Researcher: A lone glycine sits among the larger side chains of this mostly helical site, on an archaeal Sel1 repeat family protein.

The target is MISDSDVMEPLERAKFIIRMKDEPGYLDAYNILIRETKNDSVDACYYLGLMYARGQGVNKDYVSSRIWFEKGFEGGHPGCAYYLGMIYLNGLHVEKDPLKAKEYFLMAAGRGDVRAEYELGLIHFKDEGIPRDLEISASWMKLAAEHGHIEAQFVIGQYYKTGAGVEKDMPKAIRWLMTAALNNHQGAQVLLGNMYKNGDGVEANPDEAERWYEMADNNTRSF

The starting design, a 64-residue minibinder, is MDDDEYLFSTPDGEVVVLPKDDPRFAEIARSSLGRISVSDFKNPEQIRRFAENYRRNNRFRFDD

Computed backbone of the complex, before any changes:
Amino acid sequence: MISDSDVMEPLERAKFIIRMKDEPGYLDAYNILIRETKNDSVDACYYLGLMYARGQGVNKDYVSSRIWFEKGFEGGHPGCAYYLGMIYLNGLHVEKDPLKAKEYFLMAAGRGDVRAEYELGLIHFKDEGIPRDLEISASWMKLAAEHGHIEAQFVIGQYYKTGAGVEKDMPKAIRWLMTAALNNHQGAQVLLGNMYKNGDGVEANPDEAERWYEMADNNTRSF
Amino acid sequence: MDDDEYLFSTPDGEVVVLPKDDPRFAEIARSSLGRISVSDFKNPEQIRRFAENYRRNNRFRFDD
């Protein structure tokens, strides 16, 4: 039997093995990735970083993981930048450094990493080494939400509902909350139920409220 | 205001439930991304599921 991994290009086969958590294939994936780094593959650096962070086919090793992410980052890989940002934000085998994390997130976001956009929204909200600035937070949350980040959709919906970092705008709040709720965000489903029950920014509608509450109750797996 | 409790979602992926008269209420409210009245949930199981989902979706991990 020929598996999907057997008909792929070597780099794509290695990525497939790692994403599908095909444990018997991890050694083969590792060897492919090491070879691809000799051909300057930044994707290979990224996946090696992940293998070491998770202990996939190698012993877990956060130092090796960071070194591979740094190499991929030098080559412009947005996911490497994102994970370096998370490493410094959380102090994973380095001293916690929110300013350095922000620098990495800015580079990741500039290269299209939506997770980094969301983290930039959080870092400007938290007041943990970077001063809180709700206008900057809202700008990043809106961008992440537009790019499909579901938690950001919920957050920007609430920002519009309360006027945090943006002018209060209940129609925009409802549109963002509905987007998150239709993407199976349970909190957004409950909040919409409440808003229709109480007529909060919409005309009260008990039937609509019950539909949202029922969706939240049947939500066995949020996004 | 009623005696309801409020569920707060923090940037660190945690869920905190406090009554309005808790001395920490103002601080937690300022530091939370959102709040939901506990009475807006259908039942305690829905609250538990919300908290589990929120932690799962907002806790850092090395995913692809």

Modeller: Every structure and outcome here comes from computation, with nothing measured.

Researcher: The binder's loop residue Asp40 hydrogen-bonds to target Asn194 and forms a salt bridge with Lys197. Is Asp40→Ser likely to reinforce the interaction?

Modeller: Yes, it is likely reinforced, and this becomes the current lead. Serine keeps the Asn194 bond without the salt bridge, and the backbone of binder Arg35 now bonds to target Gln158. A small, neutral residue may let the adjoining strand settle.

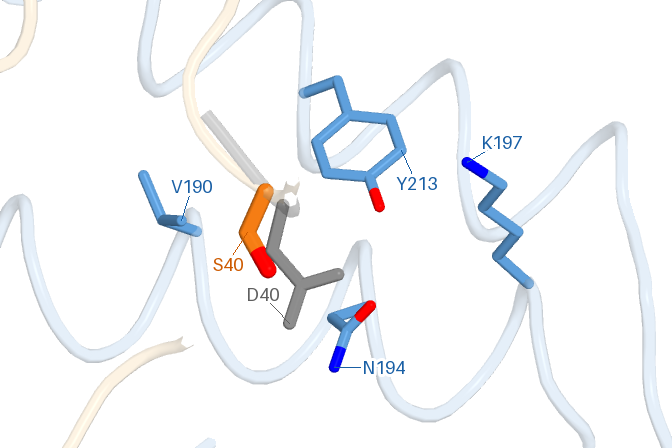
Asp40→Ser near target Asn194 and Lys197, with the old side chain gray, the new one orange and target residues blue. Here and below, any dashes link polar atoms that lie close in one sampled model; some don't hold up in repeat predictions, and the text doesn't count them.

Researcher: Leu33, on the binder's third strand, rests against target Leu122, Phe125 and Val155. Does Leu33→Phe improve recognition?

Modeller: No, predicted recognition is about the same, so leucine stays. The ring also reaches target Met141 and Tyr159, but contacts with Gln158, Gly187 and Asn194 disappear elsewhere, perhaps cancelling the gain.

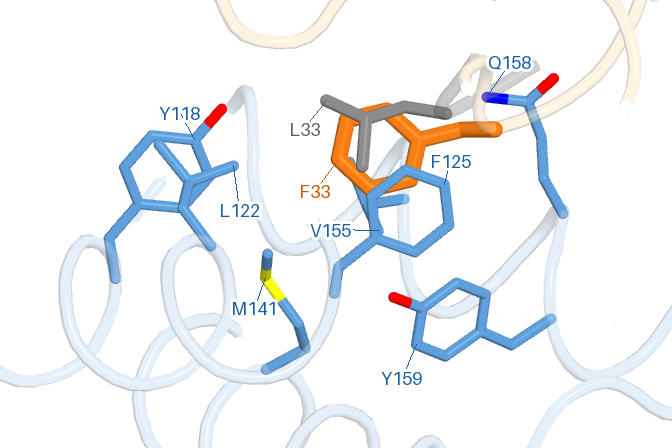
Leu33→Phe among target Leu122, Phe125, Met141, Val155 and Tyr159.

Researcher: Binder Lys42, in a loop, pairs with target Asp217. Arg49, on the second helix, bonds to that aspartate's backbone and touches Thr220. Which way does Lys42→Leu + Arg49→Asp shift affinity?

Modeller: Predicted affinity drops sharply, and the variant is set aside. It has no reliable docked arrangement. Removing positive charges and adding a negative one near an aspartate is plausibly unfavorable, though the replacements cannot be judged separately.

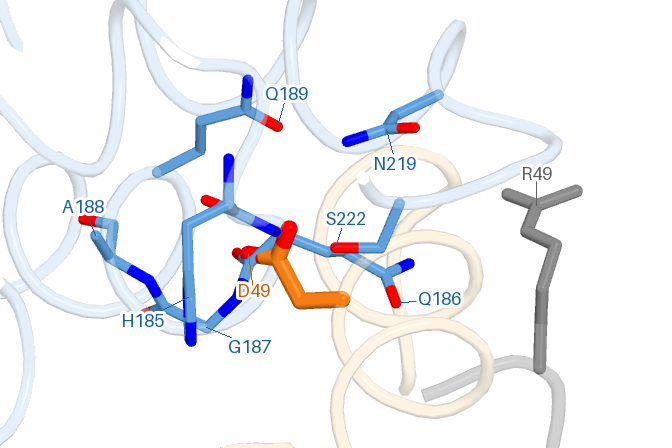
Arg49→Asp overlaid on the earlier design's pose, near target Gln186, Asn219 and Ser222.

Researcher: Glu5, on the binder's first strand, has no lasting target contact, while Ser31, on its first helix, grazes target Phe125 and Arg132. Does Glu5→Leu + Ser31→Lys do anything to binding?

Modeller: Yes, it strengthens predicted binding, and the pair enters the current lead. Leu5 makes no steady contact and Lys31 only brushes Phe125, so neither explains the gain directly. Elsewhere, binder Ile36 picks up target Phe154 and Val190, and Ser37's backbone bonds to Asn194 as Ser40 lets go.

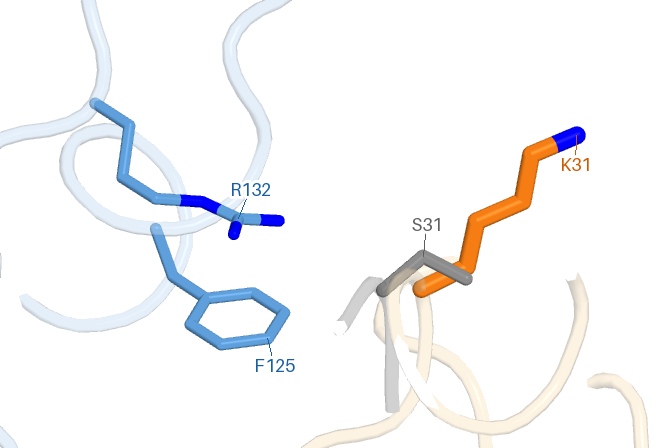
Ser31→Lys beside target Phe125 and Arg132.

Researcher: Binder Ser40 now lies against target Tyr213, and Asn53, on the second helix, hydrogen-bonds to target Gln186. Where does affinity move with Ser40→Asp + Asn53→Arg?

Modeller: Far downward in the prediction, so neither is kept. Asp40 regains target Lys197 but leaves Tyr213. Arg53 trades the Gln186 bond for one to the backbone of target Asn219, while still touching Gln186. Reversing the earlier serine gain may contribute, but arginine could too.

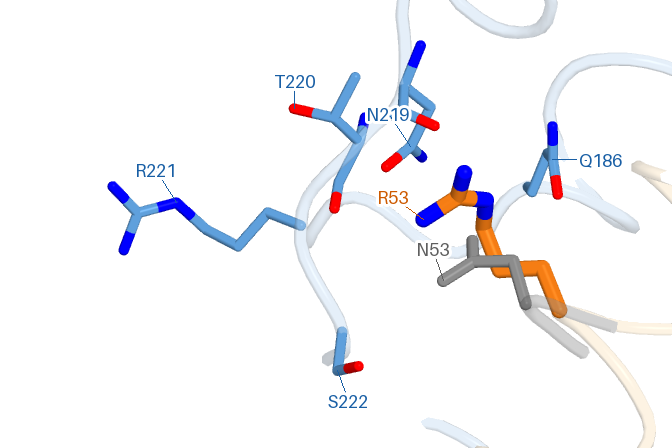
Asn53→Arg near target Gln186 and Asn219.

Researcher: Binder Ser9, on the first strand, has no persistent target contact, and Ser40 still touches target Tyr213. Is the Ser9→Val + Ser40→Asp variant going to bind worse, or better?

Modeller: Much worse, by prediction, with no dependable placement on the target. The current lead stands. Aspartate at 40 again accompanies a loss, which casts suspicion on it without clearing valine.

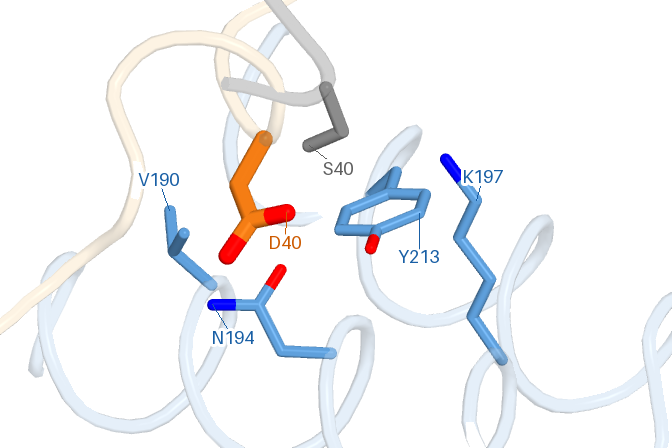
Ser40→Asp superimposed on the earlier design's pose, near target Asn194, Lys197 and Tyr213.

Researcher: The binder's loop residue Asp12 pairs with target Lys126 but sits near the like-charged Glu128. Arg35, on the third strand, bonds through its backbone to target Gln158. Is Asp12→Glu + Arg35→Glu likely to reinforce the interaction?

Modeller: No, it is likely undermined, and both are dropped. Glu12 loses the salt bridge while staying near Glu128, and Glu35 only skims Gln158. Binder Asn57 gains a bond to target Ser222, apparently too little to compensate.

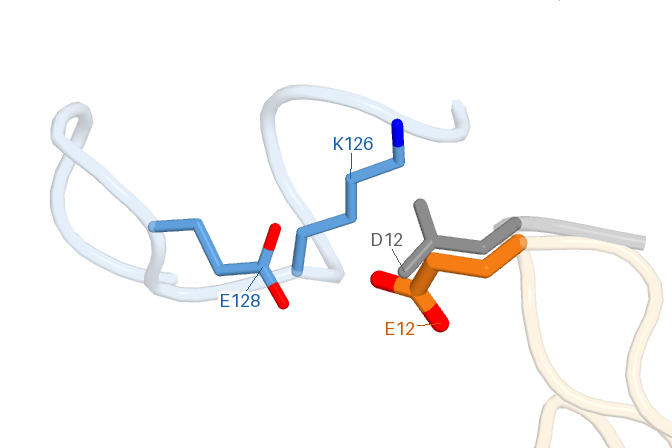
Asp12→Glu beside target Lys126 and Glu128.

Researcher: Asp21 sits in a binder loop without steady target contact. Does Asp21→Ser improve recognition?

Modeller: No, computed recognition is essentially unaffected, and aspartate stays. Serine also remains clear of the target, which probably explains the indifference.

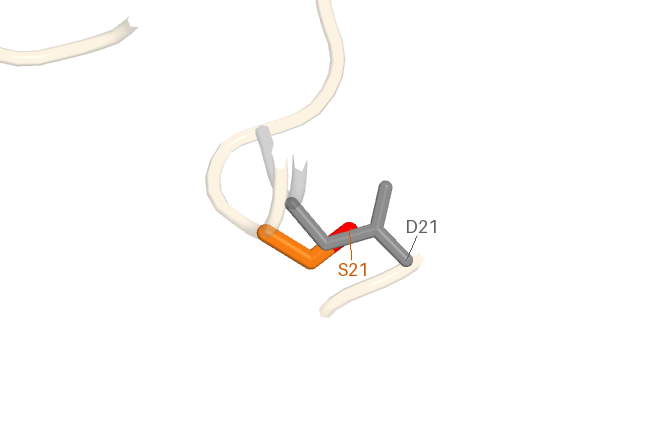
Asp21→Ser, with no target residue close enough to draw.

Researcher: Phe62, in the binder's tail, nestles among target Leu50, Ala53, Tyr62, Phe69, Tyr83 and Leu92, its backbone bonded to target Arg54. Predict how Phe62→Leu shifts affinity.

Modeller: Downward; affinity likely drops, so phenylalanine stays. Leucine touches target Ile87 but loses Leu50, Phe69 and the Arg54 bond. Binder Asp63 also loses its backbone bond to target Tyr83, despite finding other partners. The smaller side chain seems to underfill this aromatic pocket.

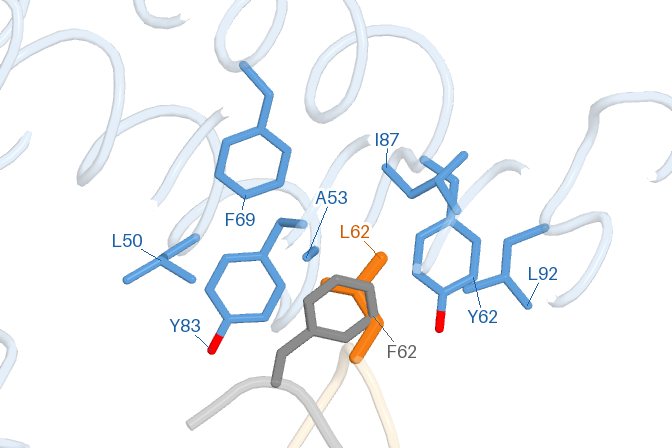
Phe62→Leu amid target Leu50, Tyr62, Phe69, Tyr83 and Ile87.

Researcher: Tyr54, on the binder's second helix, hydrogen-bonds to target Glu151 and leans on Phe154 and His185. Does Tyr54→Trp affect binding at all?

Modeller: Yes, it strengthens modelled binding and joins the current lead. Tryptophan gives up the Glu151 bond here, keeps Phe154 and His185, and extends to Gly187. Glycine has no side chain, so it plausibly leaves room for the broader ring to lie close.

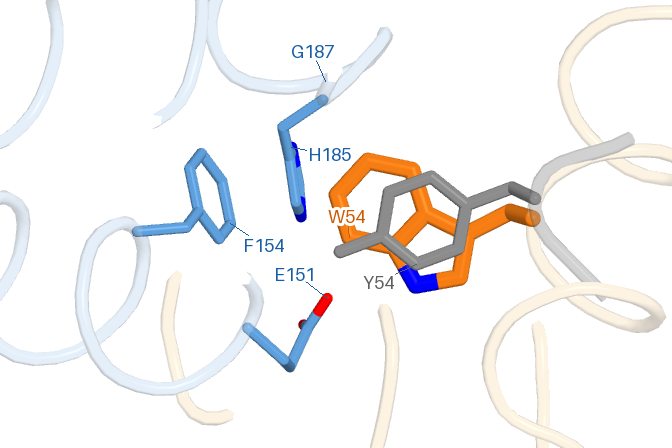
Tyr54→Trp against target Glu151, Phe154, His185 and Gly187.

Researcher: Phe50, on that same binder helix, covers target Gln186, Gly187 and Val190. Phe60, in the tail, contacts target Tyr83 and Met86. Which direction does affinity take with Phe50→Tyr + Phe60→Ile?

Modeller: Steeply downward, as computed, and the pair is discarded. No trustworthy complex emerges. The added hydroxyl may suit the patch at Val190 poorly, or isoleucine may fail to replace a ring against Tyr83.

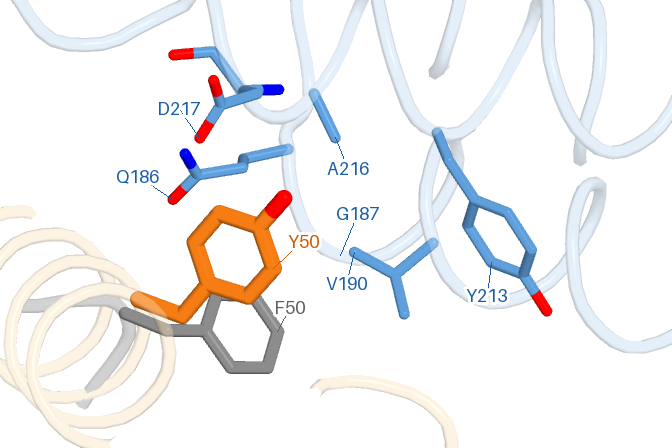
Phe50→Tyr near target Gln186, Gly187 and Val190.

Researcher: Take binder Phe50 alone, over the same target Gln186, Gly187 and Val190. Is the Phe50→His variant going to bind worse, or better?

Modeller: It is expected to bind far worse, so phenylalanine remains. Again no convincing pose appears, this time from a single replacement. Histidine and tyrosine both add polarity, suggesting that this patch prefers a nonpolar ring.

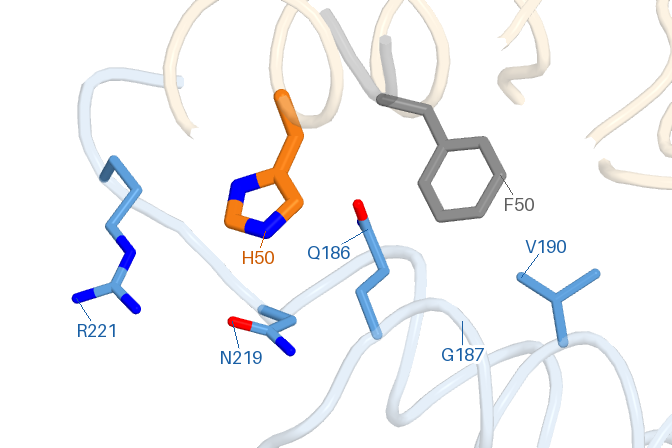
Phe50→His near target Gln186, Gly187 and Val190.

Researcher: Thr10, on the binder's first strand, has no stable target contact. Ile36, on the third, meets target Phe154, Gly187 and Val190. Is Thr10→Met + Ile36→Val likely to reinforce the interaction?

Modeller: Yes, it is likely reinforced, giving a new current lead. Met10 makes no steady contact, while Val36 keeps isoleucine's partners and adds target Leu191. Binder Ser9, Trp54 and Asn58 all gain hydrogen bonds to target Glu151. The shorter valine may allow closer seating, although methionine could act through the binder's fold.

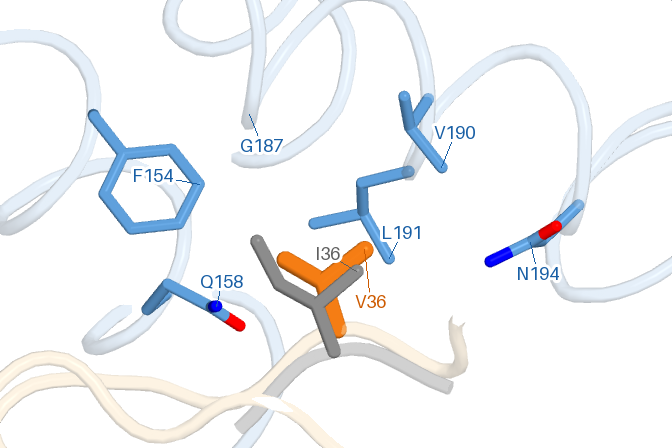
Ile36→Val among target Phe154, Gly187, Val190 and Leu191.

Researcher: Asn58, on the binder's second helix, both touches and hydrogen-bonds to target Glu151. Does Asn58→His improve recognition?

Modeller: No, predicted recognition worsens greatly, and asparagine stays. Histidine keeps both interactions, but binder Ser9 and Trp54 lose their bonds to Glu151, and Arg35 loses target Gln158. The bulkier ring seems to unsettle the surrounding network.

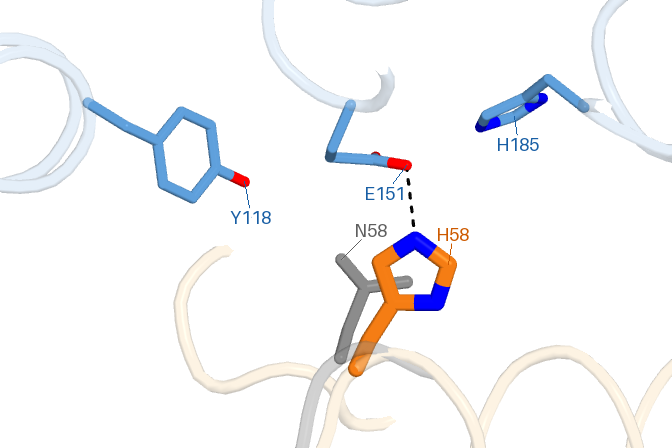
Asn58→His beside target Tyr118, Glu151 and His185.

Researcher: Binder Phe62 still fills the pocket around target Leu50, Phe69 and Tyr83, and now also lies against Arg54. Which way does Phe62→Ile shift affinity?

Modeller: Affinity likely falls, and the current lead is unchanged. Like leucine, isoleucine reaches target Ile87 but misses Leu50, Phe69 and Arg54. Binder Asp63 and Asp64 lose their bonds to target Tyr83 and Tyr47, respectively. Hydrophobicity alone appears insufficient without the ring's size and flatness.

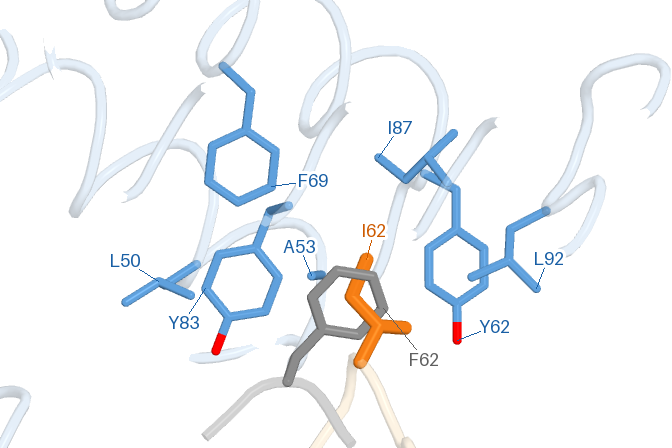
Phe62→Ile amid target Leu50, Tyr62, Phe69, Tyr83 and Ile87.

Researcher: Binder Arg35 holds target Gln158 through its backbone. Does Arg35→Tyr do anything to binding?

Modeller: Not really, it is predicted to be neutral, and arginine is retained. Tyrosine preserves the bond, though binder Val36 slips off target Phe154. A backbone contact can tolerate different side chains, but the earlier glutamate variant suggests there may be limits.

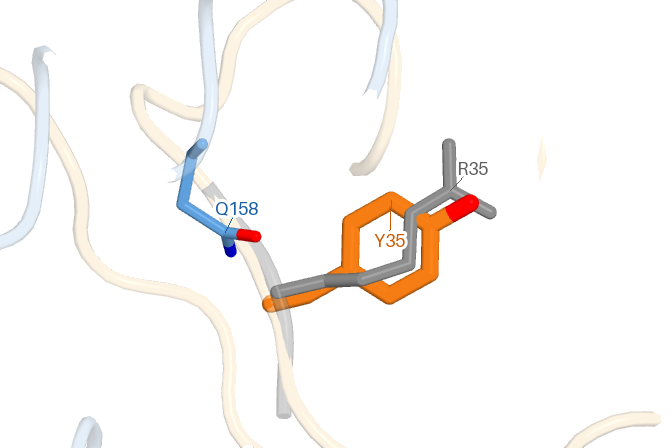
Arg35→Tyr beside target Gln158.

Researcher: Arg30, on the binder's first helix, makes a backbone bond to target Arg132, and Asn58 bonds to target Glu151. Where does affinity move with Arg30→Asp + Asn58→His?

Modeller: Downward in the prediction, so neither is adopted. Asp30 keeps its backbone bond and adds a salt bridge to Arg132. His58 holds Glu151, but binder Ser9 and Trp54 again lose it. The drop is milder than with histidine alone, so aspartate may offset some of the cost.

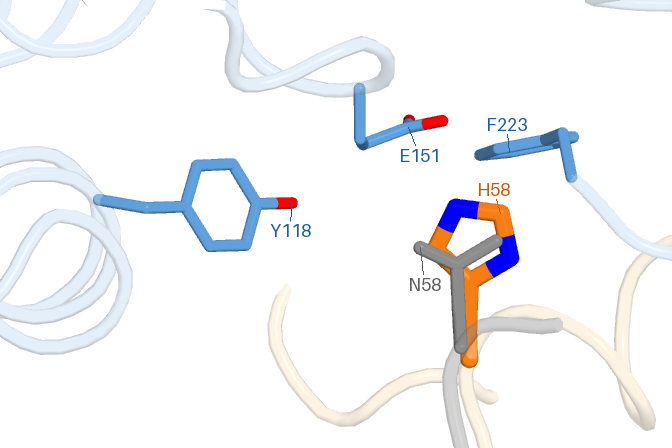
Asn58→His near target Tyr118, Glu151 and Phe223.

Researcher: Which design comes out best overall?

Modeller: The one carrying Glu5→Leu + Thr10→Met + Ser31→Lys + Ile36→Val + Asp40→Ser + Tyr54→Trp. It is predicted to bind far better than the start, with a confidently modelled interface.

Its sequence is MDDDLYLFSMPDGEVVVLPKDDPRFAEIARKSLGRVSVSSFKNPEQIRRFAENWRRNNRFRFDD

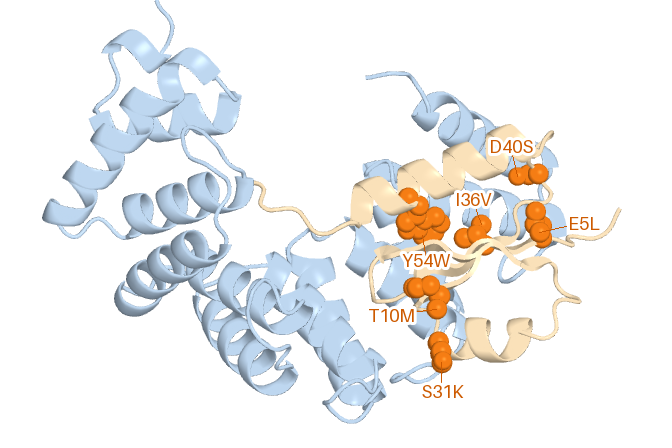
The whole final complex, with the target pale blue, the binder pale orange and side chains that differ from the start as orange spheres.

Researcher: What does this target want from a binder?

Modeller: The predictions favor nonpolar cover around the target's glycine, Gly187, from phenylalanine at binder position 50, tryptophan at 54 and a compact residue such as valine at 36, though valine appears only in a paired replacement. They also favor phenylalanine at 62, filling the pocket by target Leu50, Phe69 and Tyr83. At binder position 33, leucine and phenylalanine serve about equally.

Among polar residues, they favor a small, neutral serine at 40 and asparagine at 58, which shares target Glu151 with binder Ser9 and Trp54. The binder's third strand adds backbone bonds to target Gln158 and Asn194.

They disfavor a polar ring at 50, leucine or isoleucine at 62, histidine at 58, aspartate at 40, and removing the positive charges at 42 and 49 together. Throughout, an added contact or salt bridge is a poor guide to predicted binding unless the neighboring contacts survive.